# Reading a nanobody interface, mutation by mutation

The target is a PGG domain-containing protein from Brassica, or possibly one domain of it.

Target sequence: MEAETDATKGQESKQQIRDEELFKAAESGNFLVFMSLSLQQLAKSISFRNKDGRSLLHVSASFGHSQIVKLLSSVDESKTVINSKDDEG

Starting nanobody (VHH): EVQLVESGGGLVQPGGSLRLSCAASGFTFDDYVMAWFRQAPGKEREGVSGIMSNDGETYYADSVKGRFTISSDNAKNTVYLQMNSLRPEDTAVYYCARLEIYSGSRVIKGLLLYWGKGTLVTVSS

Predicted structure:
Amino acid sequence: MEAETDATKGQESKQQIRDEELFKAAESGNFLVFMSLSLQQLAKSISFRNKDGRSLLHVSASFGHSQIVKLLSSVDESKTVINSKDDEG
Amino acid sequence: EVQLVESGGGLVQPGGSLRLSCAASGFTFDDYVMAWFRQAPGKEREGVSGIMSNDGETYYADSVKGRFTISSDNAKNTVYLQMNSLRPEDTAVYYCARLEIYSGSRVIKGLLLYWGKGTLVTVSS
């Protein structure tokens, strides 16, 4: 199948581990995992979905982790502003 | 501006203990996270422990859970990391970090991440 071993798999492997780790962190309230990410990684993570189709924001909010919710919400809104400034002019 | 000064690093044998301190000054927001991160040579910086300003809830990386304890003394604006049962893999520069979170109504106005200079911890067998 698509078990490709191309030249970027090392970088892709680190990103895949972070997806699962991020959802565990959002569930457990582990803010440190999110603090360790670059702004680009945080912005990218907004679109991640777990196996149930839930976002990191949804999971964090469901478990009542307000600081993670605030961080993810702020990155999401900042990304929206940054991405849309070329459209808005 | 925010300044974070770590102290308490040093050389310690495996199984030993060390207590790190991080004195904070110049901060402007009441909504923040204080945390300890570490970076071993040739590795990415990783989170160790954190404590939230709003409820004092603490978090620990799995690799340090049960051995390290984070605490704060708000009267001294200081956060501590008590490190027990130290192992060679705990060798790293330990950084204090402060994430200041401020928001208006429903829209965040900024995230300000501040780092200390770091304090070296060496656990040598």

Treat every structure and binding effect here as a computed prediction, not a measurement. Numbering is sequential along each chain, with no antibody scheme.

The nanobody sits on a largely helical surface. Its Val33, Ala35, Phe37 and Leu99 gather around target Met35, while Asp31 hydrogen-bonds to target Gln67 and forms a salt bridge with target Lys70. CDR2 covers target residues Gly29 to Phe31, and CDR3 reaches target Leu71, Ser74 and Glu77. Each trial mutates the template, the best binder so far.

## Trial 1: p.Met34Thr/p.Met52Phe

Met34 in CDR1 has no steady target contact; Met52 in CDR2 rests on target Phe31 and Gln67. On this prediction, the pair would strengthen binding, and it enters the template.

Thr34 also makes no steady contact, while Phe52 keeps both partners. The pose shifts, and Asp31 loses its hydrogen bond. An aromatic ring plausibly suits target Phe31, but neither mutation is isolated here.

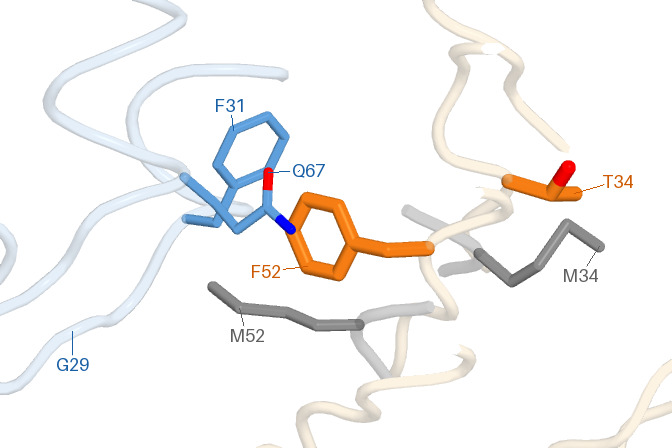
Mutations p.Met34Thr/p.Met52Phe with target Gly29, Phe31 and Gln67; old side chains are gray, new ones orange and target residues blue. In every panel, a dashed line is a polar contact in that particular model; the discussion ignores those that don't recur across predictions.

## Trial 2: p.Ala97Leu/p.Arg98Ile

Both CDR3 residues only graze target Met35. With these mutations, the binder is predicted to hold more loosely.

No reliable pose emerges, so contacts cannot explain the loss.

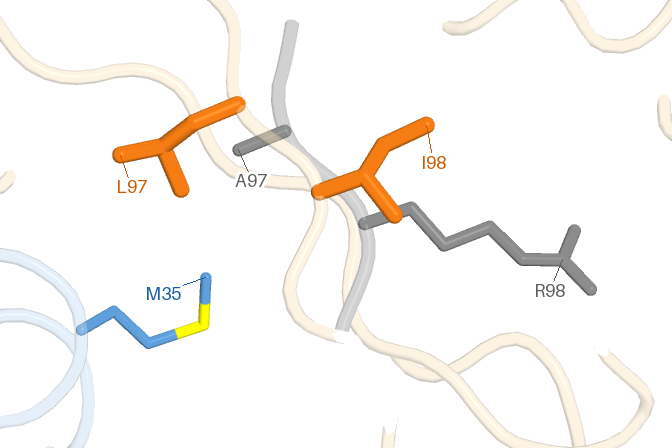
Mutations p.Ala97Leu/p.Arg98Ile with target Met35.

## Trial 3: p.Tyr59Asn

Tyr59 in CDR2 hydrogen-bonds to target Asn30 and lies against it and Leu32. The expected effect on affinity is negligible, so the template stays.

Asn59 merely brushes target Gly29 to Leu32, and binder Phe37 leaves target Leu32. These contacts seem dispensable.

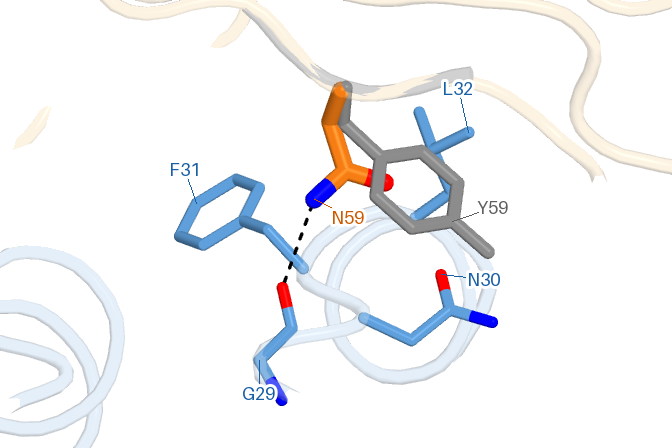
Mutation p.Tyr59Asn with target Gly29 to Leu32, the old binder overlaid on the new pose.

## Trial 4: p.Glu57Asp

Glu57 in CDR2 lightly touches target Gln67. The variant behaves in the model much like the template, which is retained.

The pose shifts, and the shorter Asp57 has no steady contact. There was probably little to lose.

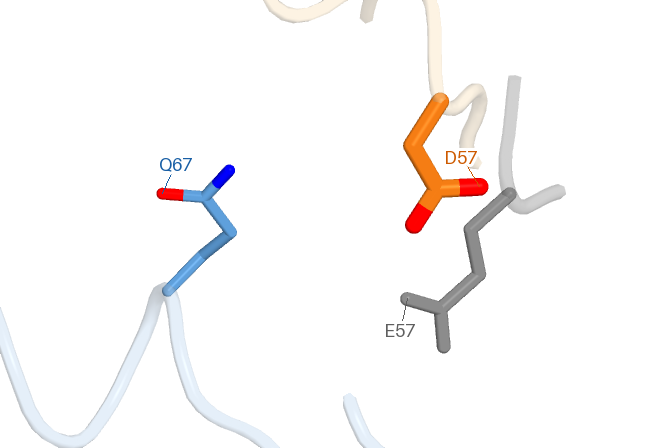
Mutation p.Glu57Asp with target Gln67.

## Trial 5: p.Leu99Ile/p.Leu111Phe

In CDR3, Leu99 contacts target Phe31 and Met35, and Leu111 contacts target Leu39 and Leu71. The pair appears detrimental to predicted binding.

Phe111 adds target Leu42 and Val75, but the pose shifts, Ile99 loses target Phe31, and binder Leu113 leaves target Met35. Extra hydrophobic contact in one place may cost fit elsewhere.

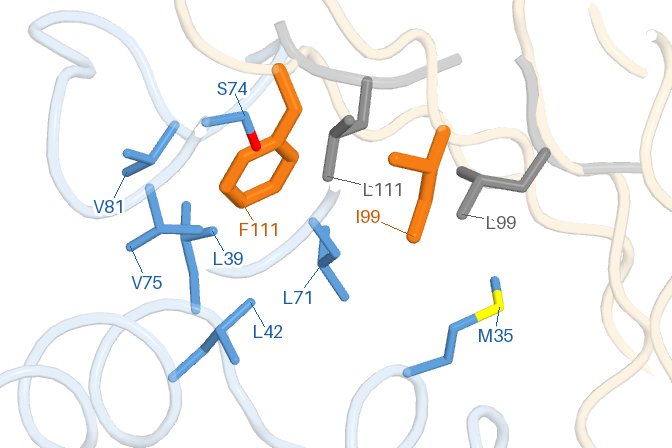
Mutations p.Leu99Ile/p.Leu111Phe with target Met35, Leu39, Leu42, Leu71 and nearby residues.

## Trial 6: p.Phe52Leu

Phe52 lies against target Phe31 and Gln67. The calculation suggests poorer binding.

Leu52 keeps both partners, yet binder Asn54 loses its hydrogen bond to target Gln67, and binder Leu99 and Leu113 lose packing contacts. The flat ring may help position its neighbors.

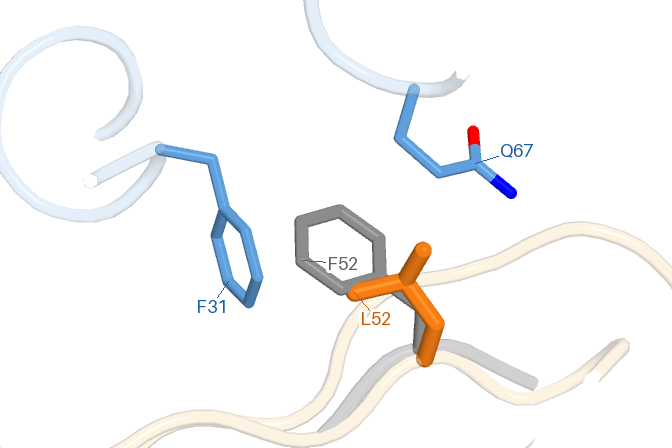
Mutation p.Phe52Leu with target Phe31 and Gln67, the old binder overlaid on the new pose.

## Trial 7: p.Asn54Arg/p.Leu99Gly

Asn54 in CDR2 hydrogen-bonds to target Gln67; Leu99 covers target Phe31 and Met35. On this prediction, the pair would weaken binding.

Arg54 brings positive charge near target Lys70, and Gly99 scarcely reaches target Met35. Repulsion or lost packing could be responsible, although binder Tyr59 gains target Phe31 in the shifted pose.

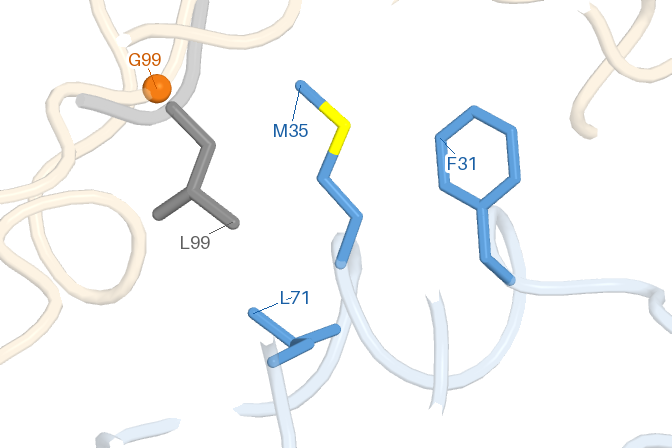
Mutation p.Leu99Gly with target Phe31, Met35 and Leu71.

## Trial 8: p.Leu111Ser

Leu111 sits against target Leu39 and Leu71. With serine there, the binder is predicted to hold more tightly, and this becomes the template.

Ser111 only skims target Leu39, and binder Leu99 leaves target Phe31. However, the pose shifts so that binder Asp55 and Glu57 meet target Gln67, Asp55 with a hydrogen bond. Removing bulk may let CDR2 settle better.

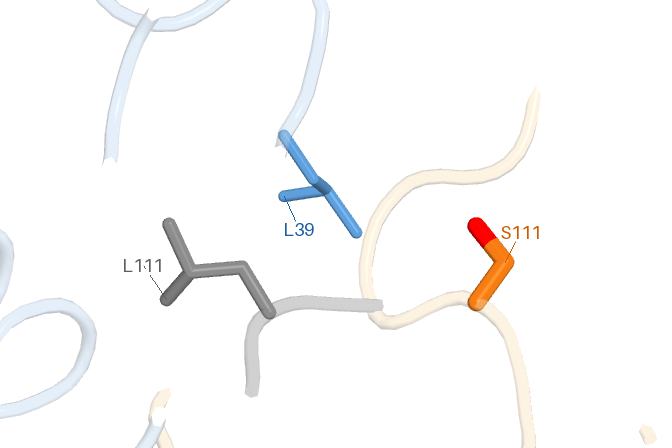
Mutation p.Leu111Ser with target Leu39, the old binder overlaid on the new pose.

## Trial 9: p.Asp55Tyr/p.Leu113Trp

Asp55 touches and hydrogen-bonds to target Gln67; Leu113 in CDR3 grazes target Met35 and Leu37. The expected effect on affinity is strongly detrimental.

The model finds no dependable pose. Either large ring might crowd the interface, but no contacts confirm this.

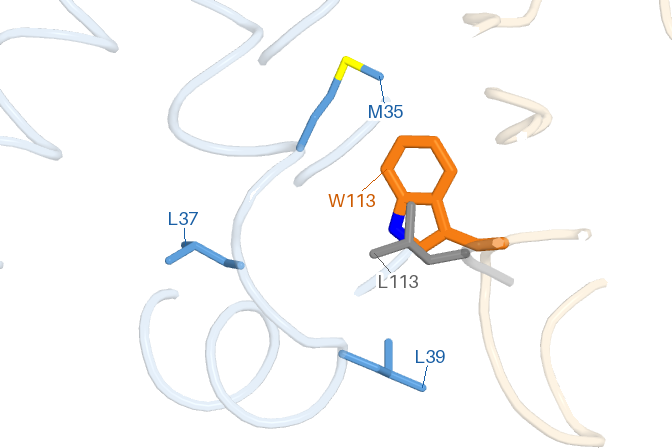
Mutation p.Leu113Trp with target Met35, Leu37 and Leu39.

## Trial 10: p.Ser103Phe

Ser103 in CDR3 just reaches target Glu77. The variant behaves as a weaker binder in the model.

Phe103 settles on target Lys70 and Ser74, and binder Leu99 regains target Phe31. The shifted pose, though, loosens Asp55 and Glu57 from target Gln67 and Tyr102 from target Ser78, which probably outweighs the gains.

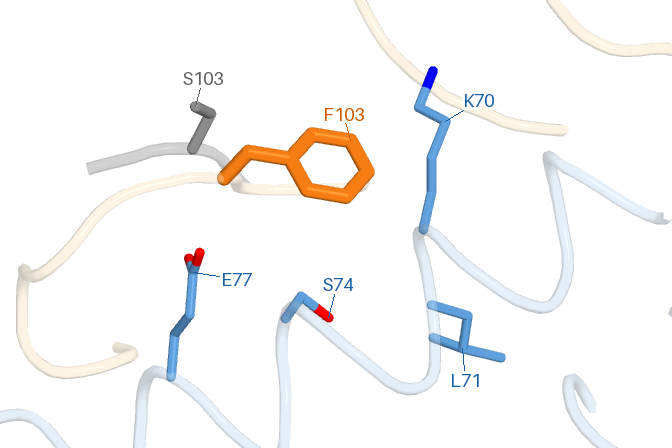
Mutation p.Ser103Phe with target Lys70, Leu71, Ser74 and Glu77, the old binder overlaid on the new pose.

## Trial 11: p.Lys109Trp

Lys109 in CDR3 has marginal contact with target Lys85. The mutation appears to reduce predicted binding.

Trp109 reaches target Leu39, while Asp55 stops packing against target Gln67 and Tyr102 against target Ser78. Again, a new ring seems to displace a better pose.

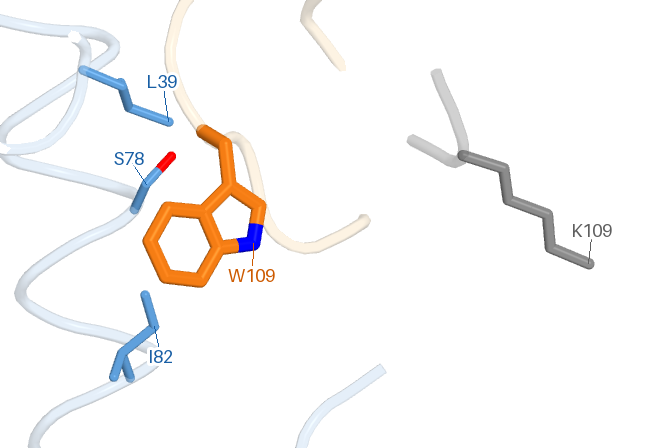
Mutation p.Lys109Trp with target Leu39, Ser78 and Ile82, the old binder overlaid on the new pose.

## Trial 12: p.Leu113Lys

Leu113 brushes target Met35 and Leu37. The calculation suggests better binding, and the mutation joins the template.

Lys113 hydrogen-bonds to the backbone of both residues and lies along target Leu39. Binder Ile101 gains target Leu71, while Tyr59 loses its bond to target Asn30. Helix ends often expose carbonyl oxygens, and lysine probably satisfies them here as leucine cannot.

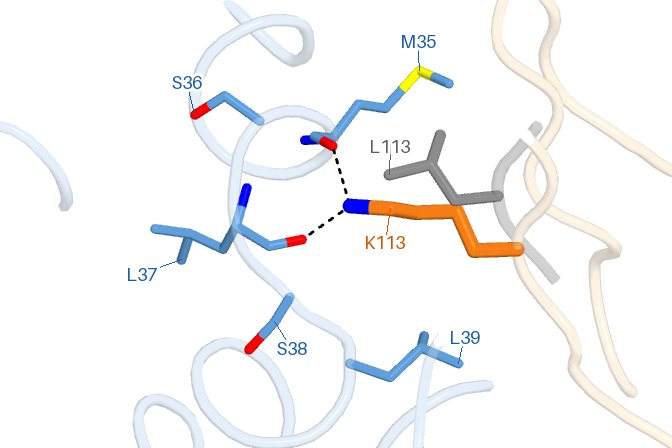
Mutation p.Leu113Lys with target Met35 to Leu39.

## Trial 13: p.Phe52Asn

Phe52 now contacts target Phe31, Gln67 and Leu71. On this prediction, asparagine would make binding far weaker.

Asn52 hydrogen-bonds to target Gln67, but the ring's packing is gone, the pose shifts, and Asn54 and Asp55 lose their bonds to that glutamine. One polar contact apparently cannot replace a nonpolar anchor.

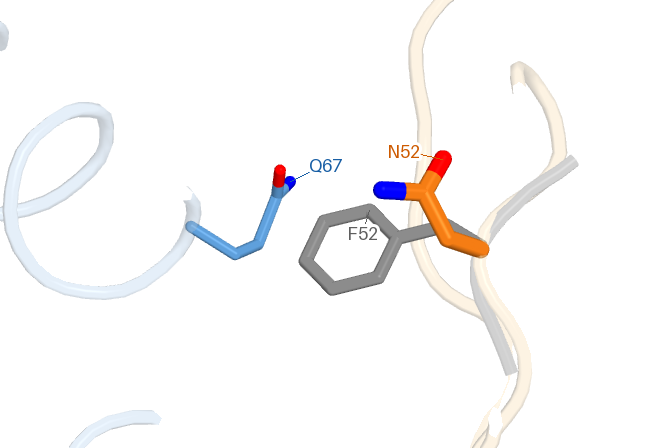
Mutation p.Phe52Asn with target Gln67, the old binder overlaid on the new pose.

## Trial 14: p.Thr34Glu/p.Lys113Pro

Thr34 grazes target Met35; Lys113 bonds to the target backbone and touches target Leu39. With both mutations, the binder is predicted to hold much more loosely.

Glu34 has no steady contact, and Pro113, unable to donate hydrogen bonds, simply rests on target Met35. The pose shifts and CDR2 loses packing, although Tyr59 regains its hydrogen bond. The missing backbone bonds are a likely cause, but Glu34 may contribute.

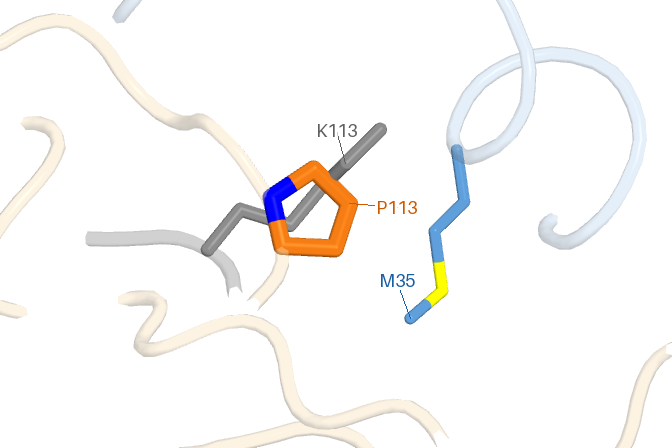
Mutation p.Lys113Pro with target Met35, the old binder overlaid on the new pose.

## Trial 15: p.Arg98His

Arg98 lightly touches target Met35. Essentially no effect on affinity is expected, and the template stands.

His98 makes the same faint contact, suggesting that arginine's charge matters little here.

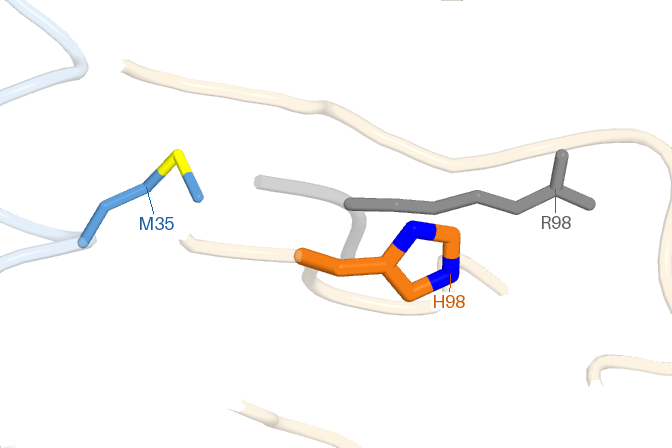
Mutation p.Arg98His with target Met35.

## Trial 16: p.Phe52Tyr/p.Gly104Tyr

Phe52 contacts target Phe31, Gln67 and Leu71; Gly104 in CDR3 skims target Glu77. The variant behaves as a far poorer binder in the model.

Tyr52 hydrogen-bonds to target Gln67 and Lys70 but leaves Phe31 and Leu71. In the shifted pose, Asn54 and Asp55 lose their bonds to target Gln67. The hydroxyl may draw the ring out of place, though Tyr104, still only skimming the target, could also restrict its loop.

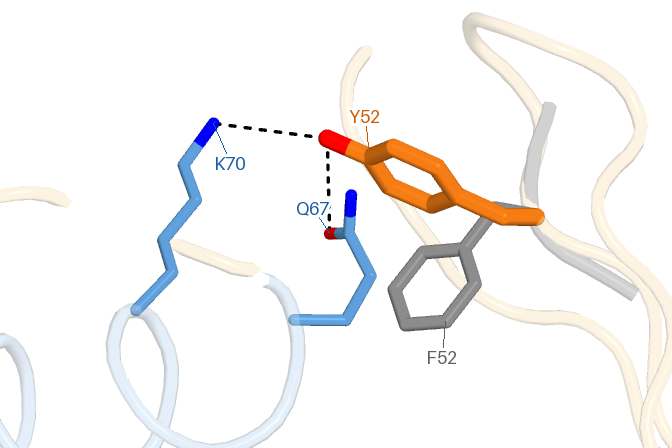
Mutation p.Phe52Tyr with target Gln67 and Lys70, the old binder overlaid on the new pose.

## The resulting design

The best design carries p.Met34Thr/p.Met52Phe/p.Leu111Ser/p.Leu113Lys. It is predicted to bind far better than the start, with a confidently modeled interface.

Final sequence: EVQLVESGGGLVQPGGSLRLSCAASGFTFDDYVTAWFRQAPGKEREGVSGIFSNDGETYYADSVKGRFTISSDNAKNTVYLQMNSLRPEDTAVYYCARLEIYSGSRVIKGSLKYWGKGTLVTVSS

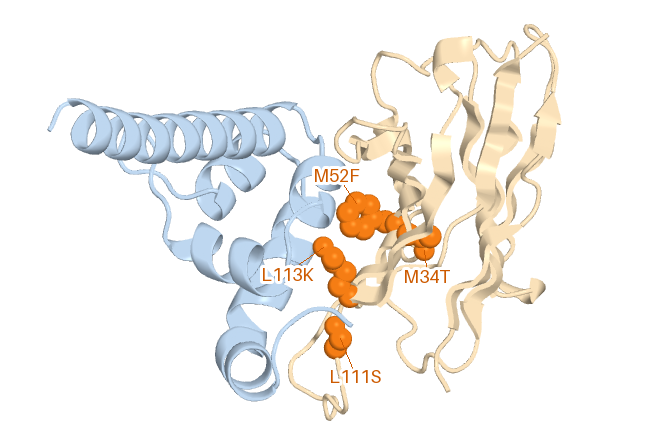
The final complex, with the target pale blue, the binder pale orange and side chains that differ from the start as orange spheres.

## What this target wants

The predictions favor nonpolar cover for target Phe31, Met35 and Leu71, supplied by binder Val33, Ala35, Phe37, Leu99, Ile101 and Phe52. At position 52, phenylalanine beats both leucine and asparagine.

Around that core, they favor hydrogen-bonding partners for target Gln67 at binder positions 54 and 55, a small residue at 111, and lysine at 113 to meet the target backbone. Binder Asp31 pairs with target Lys70 and Tyr102 lies along target Ser74 to Ser78, though neither is mutated here. Positions 57, 59 and 98 tolerate the substitutions tried.

The predictions argue against large rings at binder positions 103 and 109. Paired mutations give less certain warnings against positive charge at 54, trimming Leu99 and proline at 113. Above all, they disfavor gaining a local contact at the expense of CDR2's hold on target Gln67.